# Mutational analysis of a minibinder against an Arabidopsis NAC domain

The starting design was a 92-residue helical minibinder, modelled with its second and third helices lying across a surface made largely of loops. That surface belonged to the target, the NAC domain of NAC domain-containing protein 86 from Arabidopsis thaliana.

Target sequence: LPPGFRFHPTDEELITYYLKRKINGQEIELEIIPEVDLYKCEPWDLPGKSLIPSKDQEWFFFSPRDRKYPNGSRTNRATKGGYWKATGKDRRVSWRDRAIGTKKTLVYYRGRAPHGIRTGWVMHEYRLDESECEPSAFGMQDAYALCRVFKK

Starting design: GAEEILAEFVREMGEAAARYGGIEGLRAQIEIAKRYVRQLAEAILRLQARLAASSSPEERRRIRREMEEYRQAILALHNIHEALVAEVRARQ

On helix 2 of the binder, Val37 rested on target Leu30, Ala41 and Ile44 on target Leu51, and Lys34 formed a salt bridge with target Glu27. On helix 3, Arg71 hydrogen-bonded to the target backbone, while Leu75 and His78 covered a mostly nonpolar patch that included target Phe5, Phe7 and Ile32.

All structures and effects came from comparing computed models, and none was measured. Each candidate was made by mutating the running best, initially the starting design.

## 1. Lys34Arg, Glu42Arg and Ala83Gly

Binder Lys34 paired with target Glu27 and lay against Glu29, whereas Glu42 and Ala83 had no lasting contact with the target. Predicted affinity for the Lys34Arg, Glu42Arg and Ala83Gly variant stayed about the same, and the starting design was retained.

Arg34 gave up the salt bridge, hydrogen-bonded to the backbone of target Ile28 and leaned on Ile28 and Leu30. The other two positions stayed out of the interface. One set of contacts had probably been exchanged for another of similar value.

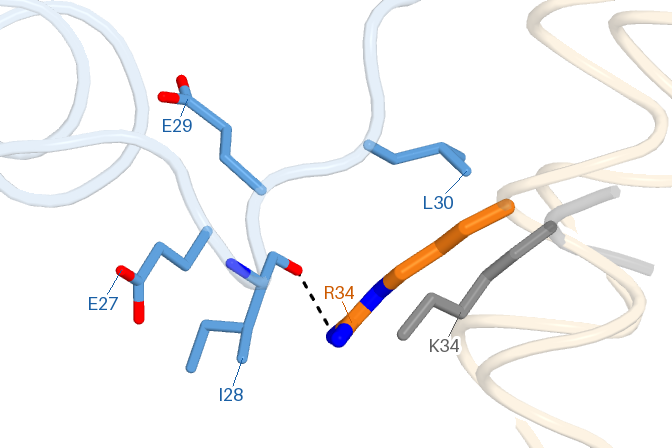
Lys34Arg beside target Glu27, Ile28, Glu29 and Leu30, with the old side chain in gray, the new one in orange and target residues in blue. Each close-up shows one of several predicted models, with close polar atoms joined by dashes; the text follows the consensus of the predictions, so the two can differ.

## 2. Lys34Asn and Arg71Asn

This candidate replaced both Lys34, the partner of target Glu27, and Arg71, which bonded to the backbone of target Gly48 and Ser50 and lay along Leu51, Ile52 and Pro53. When Lys34Asn and Arg71Asn were introduced into the running best, predicted binding was greatly weakened, and both were discarded.

The binder could no longer be placed reliably on the target. Asparagine is short and uncharged, so it probably could not reproduce the contacts of either long basic side chain, although the two effects were not separated.

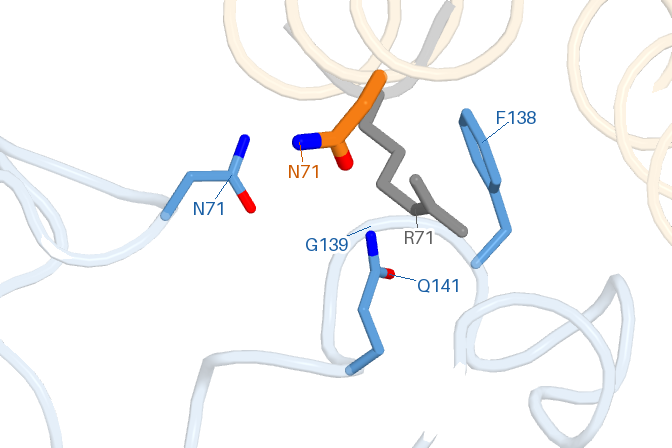
Arg71Asn, with the earlier binder superposed on the candidate's pose and target Asn71, Phe138, Gly139 and Gln141 drawn.

## 3. Glu69Arg and His78Tyr

On helix 3, Glu69 made no persistent contact, and His78 sat among target Phe7, Leu30 and Ile32. For predicted binding, the combination of Glu69Arg and His78Tyr was highly beneficial, and this candidate became the running best.

Tyr78 touched the same target residues, and Arg69 remained unengaged. The larger aromatic ring plausibly filled this hydrophobic patch better than histidine had. However, the unchanged partners did not themselves explain the gain, and a contribution from the charge reversal at position 69 could not be excluded.

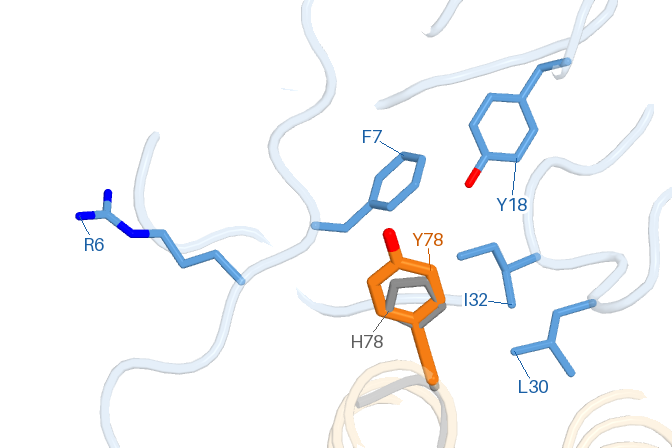
His78Tyr with target Arg6, Phe7, Tyr18, Leu30 and Ile32.

## 4. Glu58Arg, Gln72Glu and His81Phe

Binder Glu58 was outside the interface, Gln72 rested on target Pro53, and His81 met target Glu29 and Leu30. Introduced together, Glu58Arg, Gln72Glu and His81Phe gave a computed affinity that was essentially conserved, and the running best stood.

Glu72 kept target Pro53 and added a salt bridge to Lys55, while Phe81 inherited the histidine's partners. Binder Glu68 also reached target Pro53, but Lys34 lost target Leu30. Salt bridges exposed to water often contribute little, which may have been the case here.

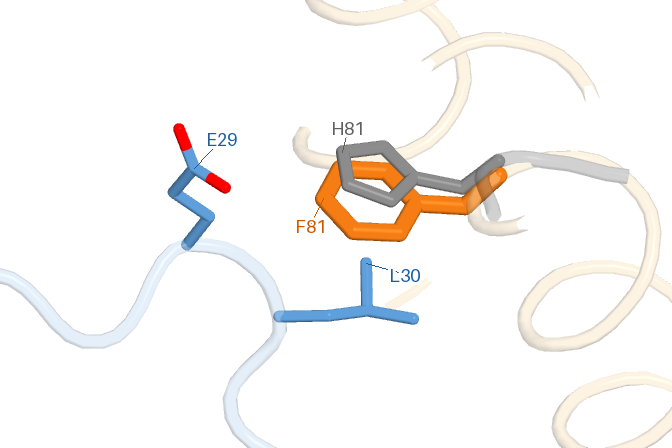
His81Phe next to target Glu29 and Leu30.

## 5. Arg71Trp and Asn79Thr

Binder Arg71 held the target segment from Gly48 to Pro53, and Asn79 touched target Phe5. Swapping in Arg71Trp and Asn79Thr was predicted to leave a much weaker binder, and neither was kept.

No dependable binding arrangement emerged. Tryptophan is bulky and rigid, and lacks arginine's array of hydrogen-bond donors. Together with candidate 2, this suggested that Arg71 was an anchor, though each test included a second mutation.

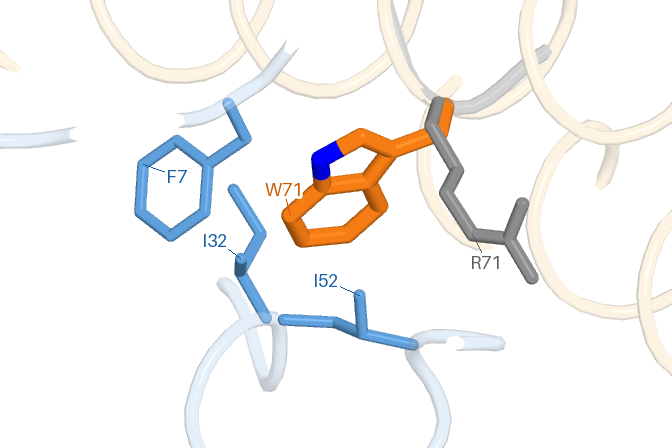
Arg71Trp, with the earlier binder superposed on the candidate's pose and target Phe7, Ile32 and Ile52 drawn.

## 6. Ala2Pro, Glu42Arg and Gln72Tyr

Of binder Ala2, Glu42 and Gln72, only the last engaged the target, at Pro53. Predicted affinity for the Ala2Pro, Glu42Arg and Gln72Tyr variant remained about level, so the running best was unchanged.

Tyr72 spread over target Leu1, Pro53 and Lys55, and binder Glu68 gained hydrogen bonds to target Ser54. These additions brought no evident benefit, suggesting that position 72 lay at a tolerant edge of the site.

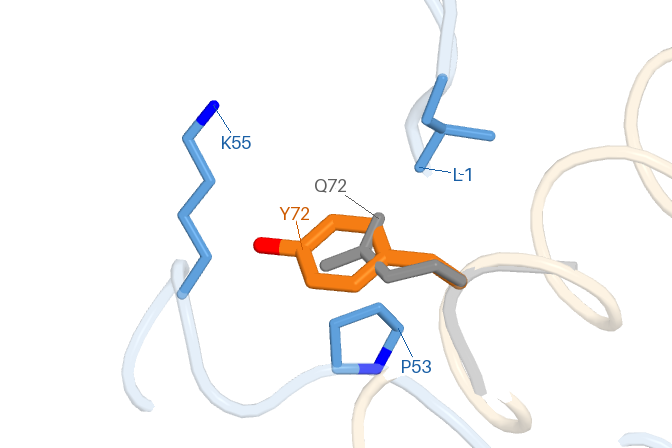
Gln72Tyr with target Leu1, Pro53 and Lys55.

## 7. Glu68Ile, Leu75Val and Tyr78Val

Binder Glu68 only grazed target Pro53; Leu75 covered target Phe5, Arg6 and Pro53; and Tyr78 covered target Phe7, Leu30 and Ile32. In terms of modelled binding, Glu68Ile, Leu75Val and Tyr78Val were severely detrimental and were dropped.

Val78 touched target Phe5 and Leu30 but no longer reached Phe7 or Ile32. Val75 exchanged target Arg6 for Leu1 and Pro2, Ile68 found no steady partner, and binder Lys34 and Val37 both lost target Leu30. The short valines probably underfilled the patch, and three β-branched residues may also have strained helix 3.

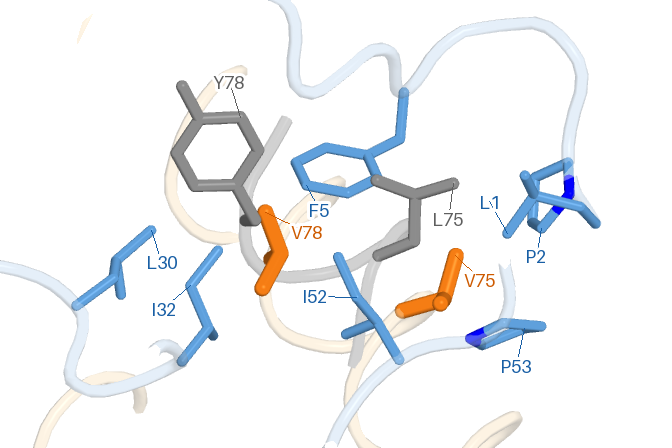
Leu75Val and Tyr78Val with target Leu1, Pro2, Phe5, Leu30, Ile32, Ile52 and Pro53.

## 8. Met67Ala and His81Phe

Binder Met67 had no regular target partner, while His81 lay against target Glu29 and Leu30. When Met67Ala and His81Phe were introduced, predicted binding was left essentially unchanged, and the candidate was not adopted.

Phe81 kept the same neighbours, so either ring appeared to serve. Elsewhere, binder Ala76, Asn79 and Ile80 gained contacts with target Phe5, Arg6 and Leu1, respectively, and Lys34 lost its packing against target Glu29.

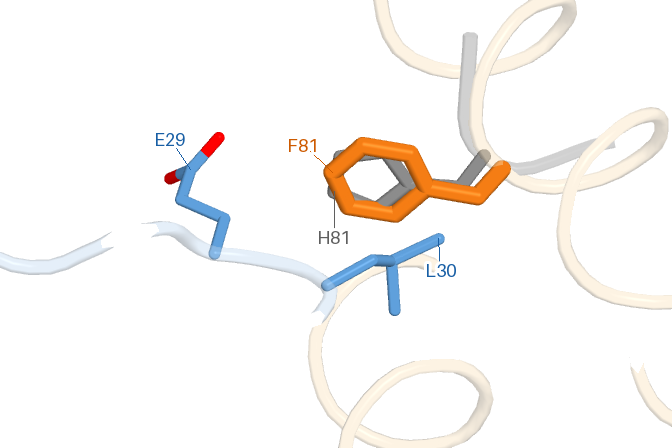
His81Phe with target Glu29 and Leu30.

## 9. Gln48Asp, Asn79Trp and His81Tyr

Binder Gln48 hydrogen-bonded to the backbone of target Gly48, Asn79 touched target Phe5, and His81 touched target Glu29 and Leu30. Placed in the binder, Gln48Asp, Asn79Trp and His81Tyr gave a roughly conserved predicted affinity and were not carried forward.

Asp48 lost the hydrogen bond, but Trp79 and Tyr81 formed new ones to the backbone of target Arg6 and Ile28, respectively. Binder Lys34 traded its salt bridge for backbone hydrogen bonds. Gains and losses may have cancelled.

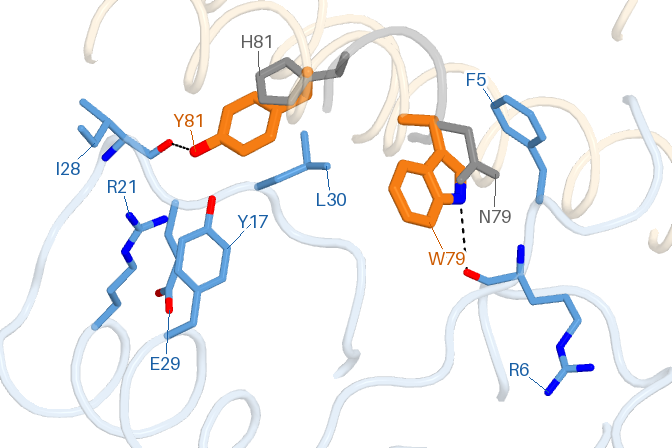
His81Tyr and Asn79Trp with target residues including Phe5, Arg6, Ile28, Glu29 and Leu30.

## 10. Ile74Leu and Tyr78Leu

Binder Ile74 rested on target Leu51, one helical turn from where Tyr78 met target Phe7, Leu30 and Ile32. Swapping in Ile74Leu and Tyr78Leu produced a far weaker binder in the prediction, and the pair was rejected.

The binder shifted on the target. Leu74 touched target Leu51 and Ile52, both of which Arg71 lost, and Leu78 met target Phe5 in place of Phe7. Leucine, like valine, thus missed Phe7, suggesting that position 78 needed a ring's shape and reach, although Leu74 may have shared responsibility.

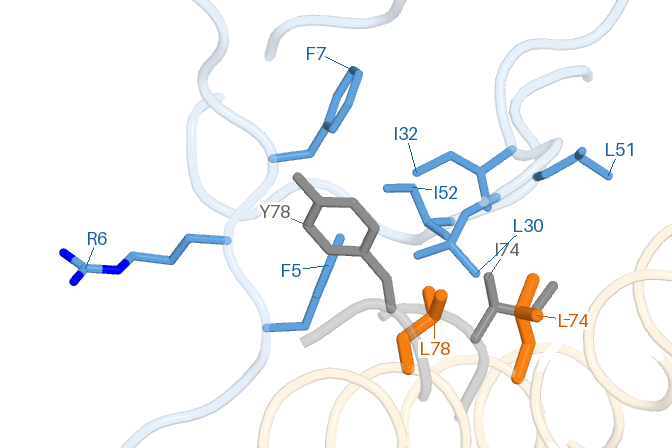
Tyr78Leu and Ile74Leu with target residues including Phe5, Phe7, Leu30, Ile32, Leu51 and Ile52.

## 11. Ala41Val, Gln72Glu and His81Phe

Binder Ala41 faced target Leu51, Gln72 met target Pro53, and His81 met target Glu29 and Leu30. Predicted affinity for the Ala41Val, Gln72Glu and His81Phe variant went up, and it became the running best.

Val41 stayed on target Leu51, while binder Ile74 moved from that leucine to target Ile32. Glu72 only brushed target Leu1 and Pro53, and Phe81 kept the existing contacts. Because the latter two mutations had appeared in the neutral candidate 4, snugger packing by valine was the likeliest cause, though it was never tested alone.

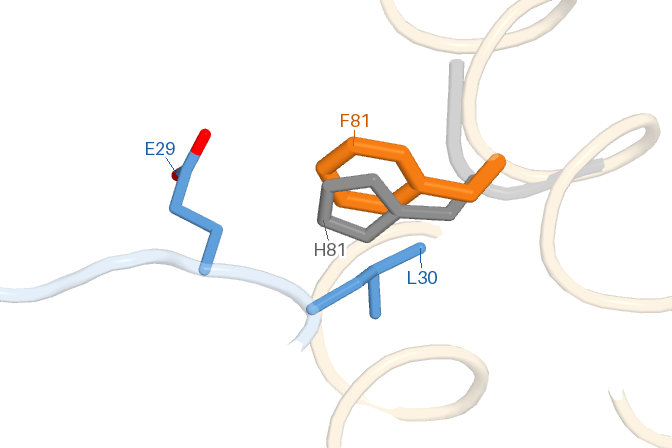
His81Phe alongside target Glu29 and Leu30.

## 12. Lys34Arg and Phe81His

Binder Lys34 now formed salt bridges with target Glu27 and Glu29, and both it and Phe81 lay against target Glu29 and Leu30. As far as predicted binding went, Lys34Arg with Phe81His was neutral, and the running best was retained.

Arg34 kept the packing without the salt bridges, and His81 touched only target Leu30. Neither those bridges nor the phenylalanine therefore seemed essential.

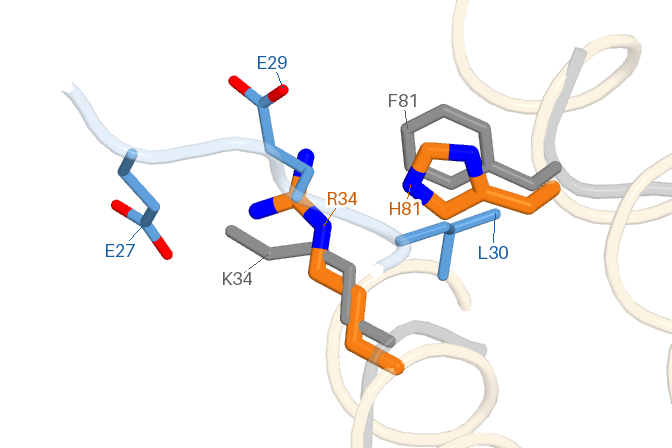
Lys34Arg and Phe81His with target Glu27, Glu29 and Leu30.

## 13. Lys34Arg and Ala49Glu

On helix 2, Lys34 engaged target Glu27, Glu29 and Leu30, whereas Ala49 had no stable contact. Introduced into the binder, Lys34Arg and Ala49Glu gave a compromised predicted affinity and were set aside.

Arg34 paired with target Glu27, bonded to the backbone of Glu29 and touched Leu30. Glu49 remained unengaged, and binder Ile74 lost target Ile32. Since Lys34Arg had twice appeared in neutral candidates, an indirect effect of Ala49Glu was plausible, but the contacts offered no clear explanation.

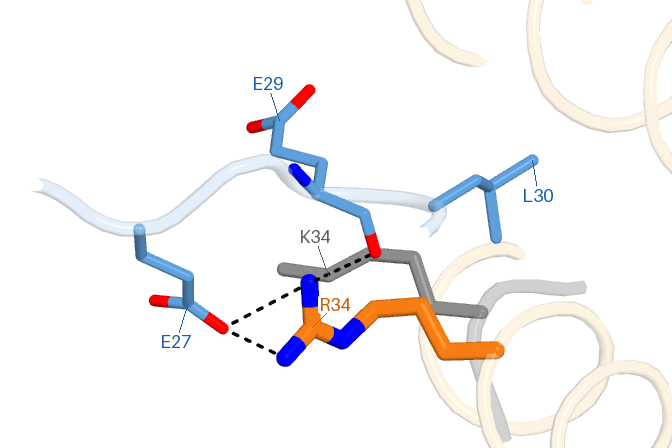
Lys34Arg with target Glu27, Glu29 and Leu30.

## 14. Ile44Phe, Gln48Leu and Leu75Glu

Binder Ile44 rested on target Leu51; Gln48 skimmed target Gly48, Lys49 and Ser50; and Leu75 covered target Phe5, Arg6 and Pro53. When Ile44Phe, Gln48Leu and Leu75Glu entered the running best, computed binding was drastically weakened, and none was kept.

The modelled placement was too uncertain to assign contacts. Burying a carboxylate against target Phe5 and Pro53 would probably have been costly, and Phe44 may have crowded target Leu51, but the causes could not be separated.

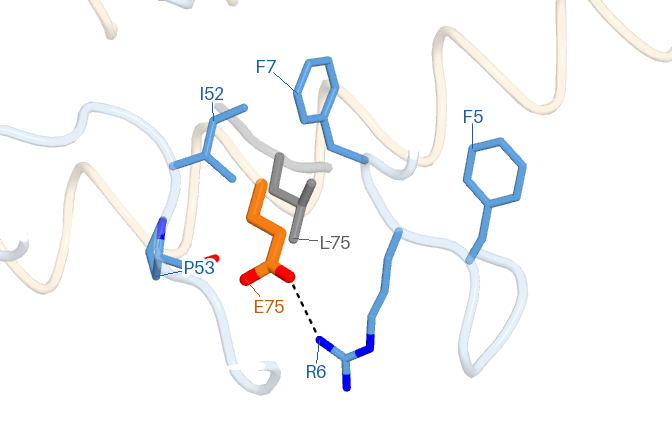
Leu75Glu with target Phe5, Arg6, Phe7, Ile52 and Pro53.

## 15. Val10Gln and Val85Lys

Neither Val10 on helix 1 nor Val85 on helix 3 was in sustained contact with the target. Swapping in Val10Gln and Val85Lys was predicted to leave a slightly stronger binder, and both were carried forward.

Lys85 formed a salt bridge with target Glu29, Gln10 stayed outside the interface, and binder Ala76 lost its contact with target Phe5. A peripheral charge pair would fit the small gain, although the two mutations were only tested together.

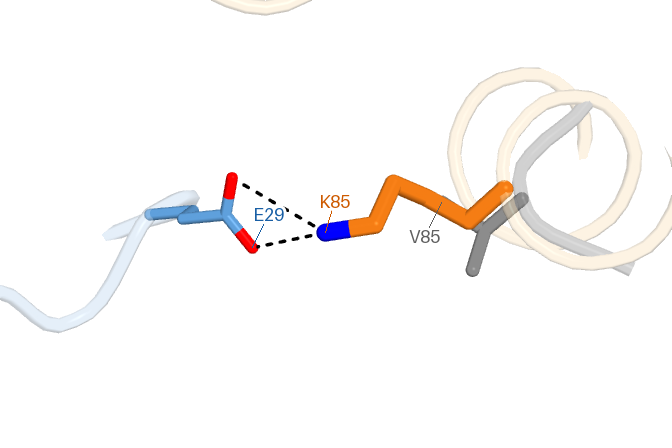
Val85Lys with target Glu29.

## The final design and what the target favored

Candidate 15 was the overall best, with predicted binding far better than that of the start and a confidently modelled interface. It carried Val10Gln, Ala41Val, Glu69Arg, Gln72Glu, His78Tyr, His81Phe and Val85Lys.

Final design: GAEEILAEFQREMGEAAARYGGIEGLRAQIEIAKRYVRQLVEAILRLQARLAASSSPEERRRIRREMERYREAILALYNIFEALKAEVRARQ

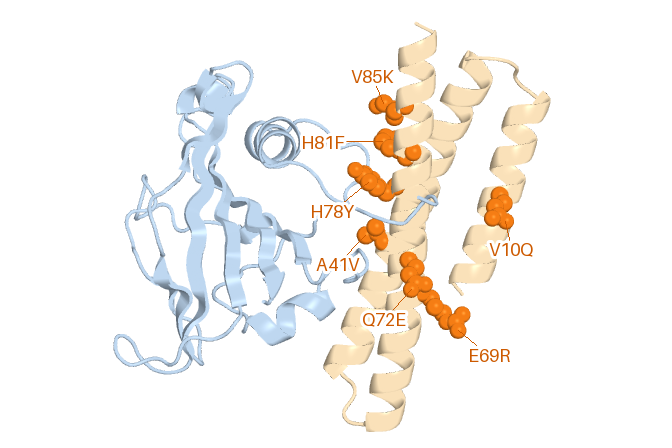
The whole final complex, with the target in pale blue, the binder in pale orange and side chains that differ from the start as orange spheres.

The predictions favored a hydrophobic centre carried by helix 3. It comprised an aromatic ring at binder position 78, best as tyrosine, against target Phe7, Leu30 and Ile32, and leucine at position 75 over target Phe5 and Pro53. Beside them, arginine at position 71 supplied both length and hydrogen bonds to the backbone of target Gly48 and Ser50. Medium-sized aliphatic side chains at binder positions 37, 41, 44 and 74 completed the packing around target Leu30, Ile32 and Leu51.

At the rim, the models favored basic residues at binder positions 34 and 85, facing target Glu27 and Glu29, and tolerated varied side chains at 72 and several rings at 81. They disfavored candidates that replaced Arg71, put an aliphatic residue at 78, or shortened or charged Leu75, and to a lesser degree the one with glutamate at 49. Each of these preferences was inferred from mutations made in combination.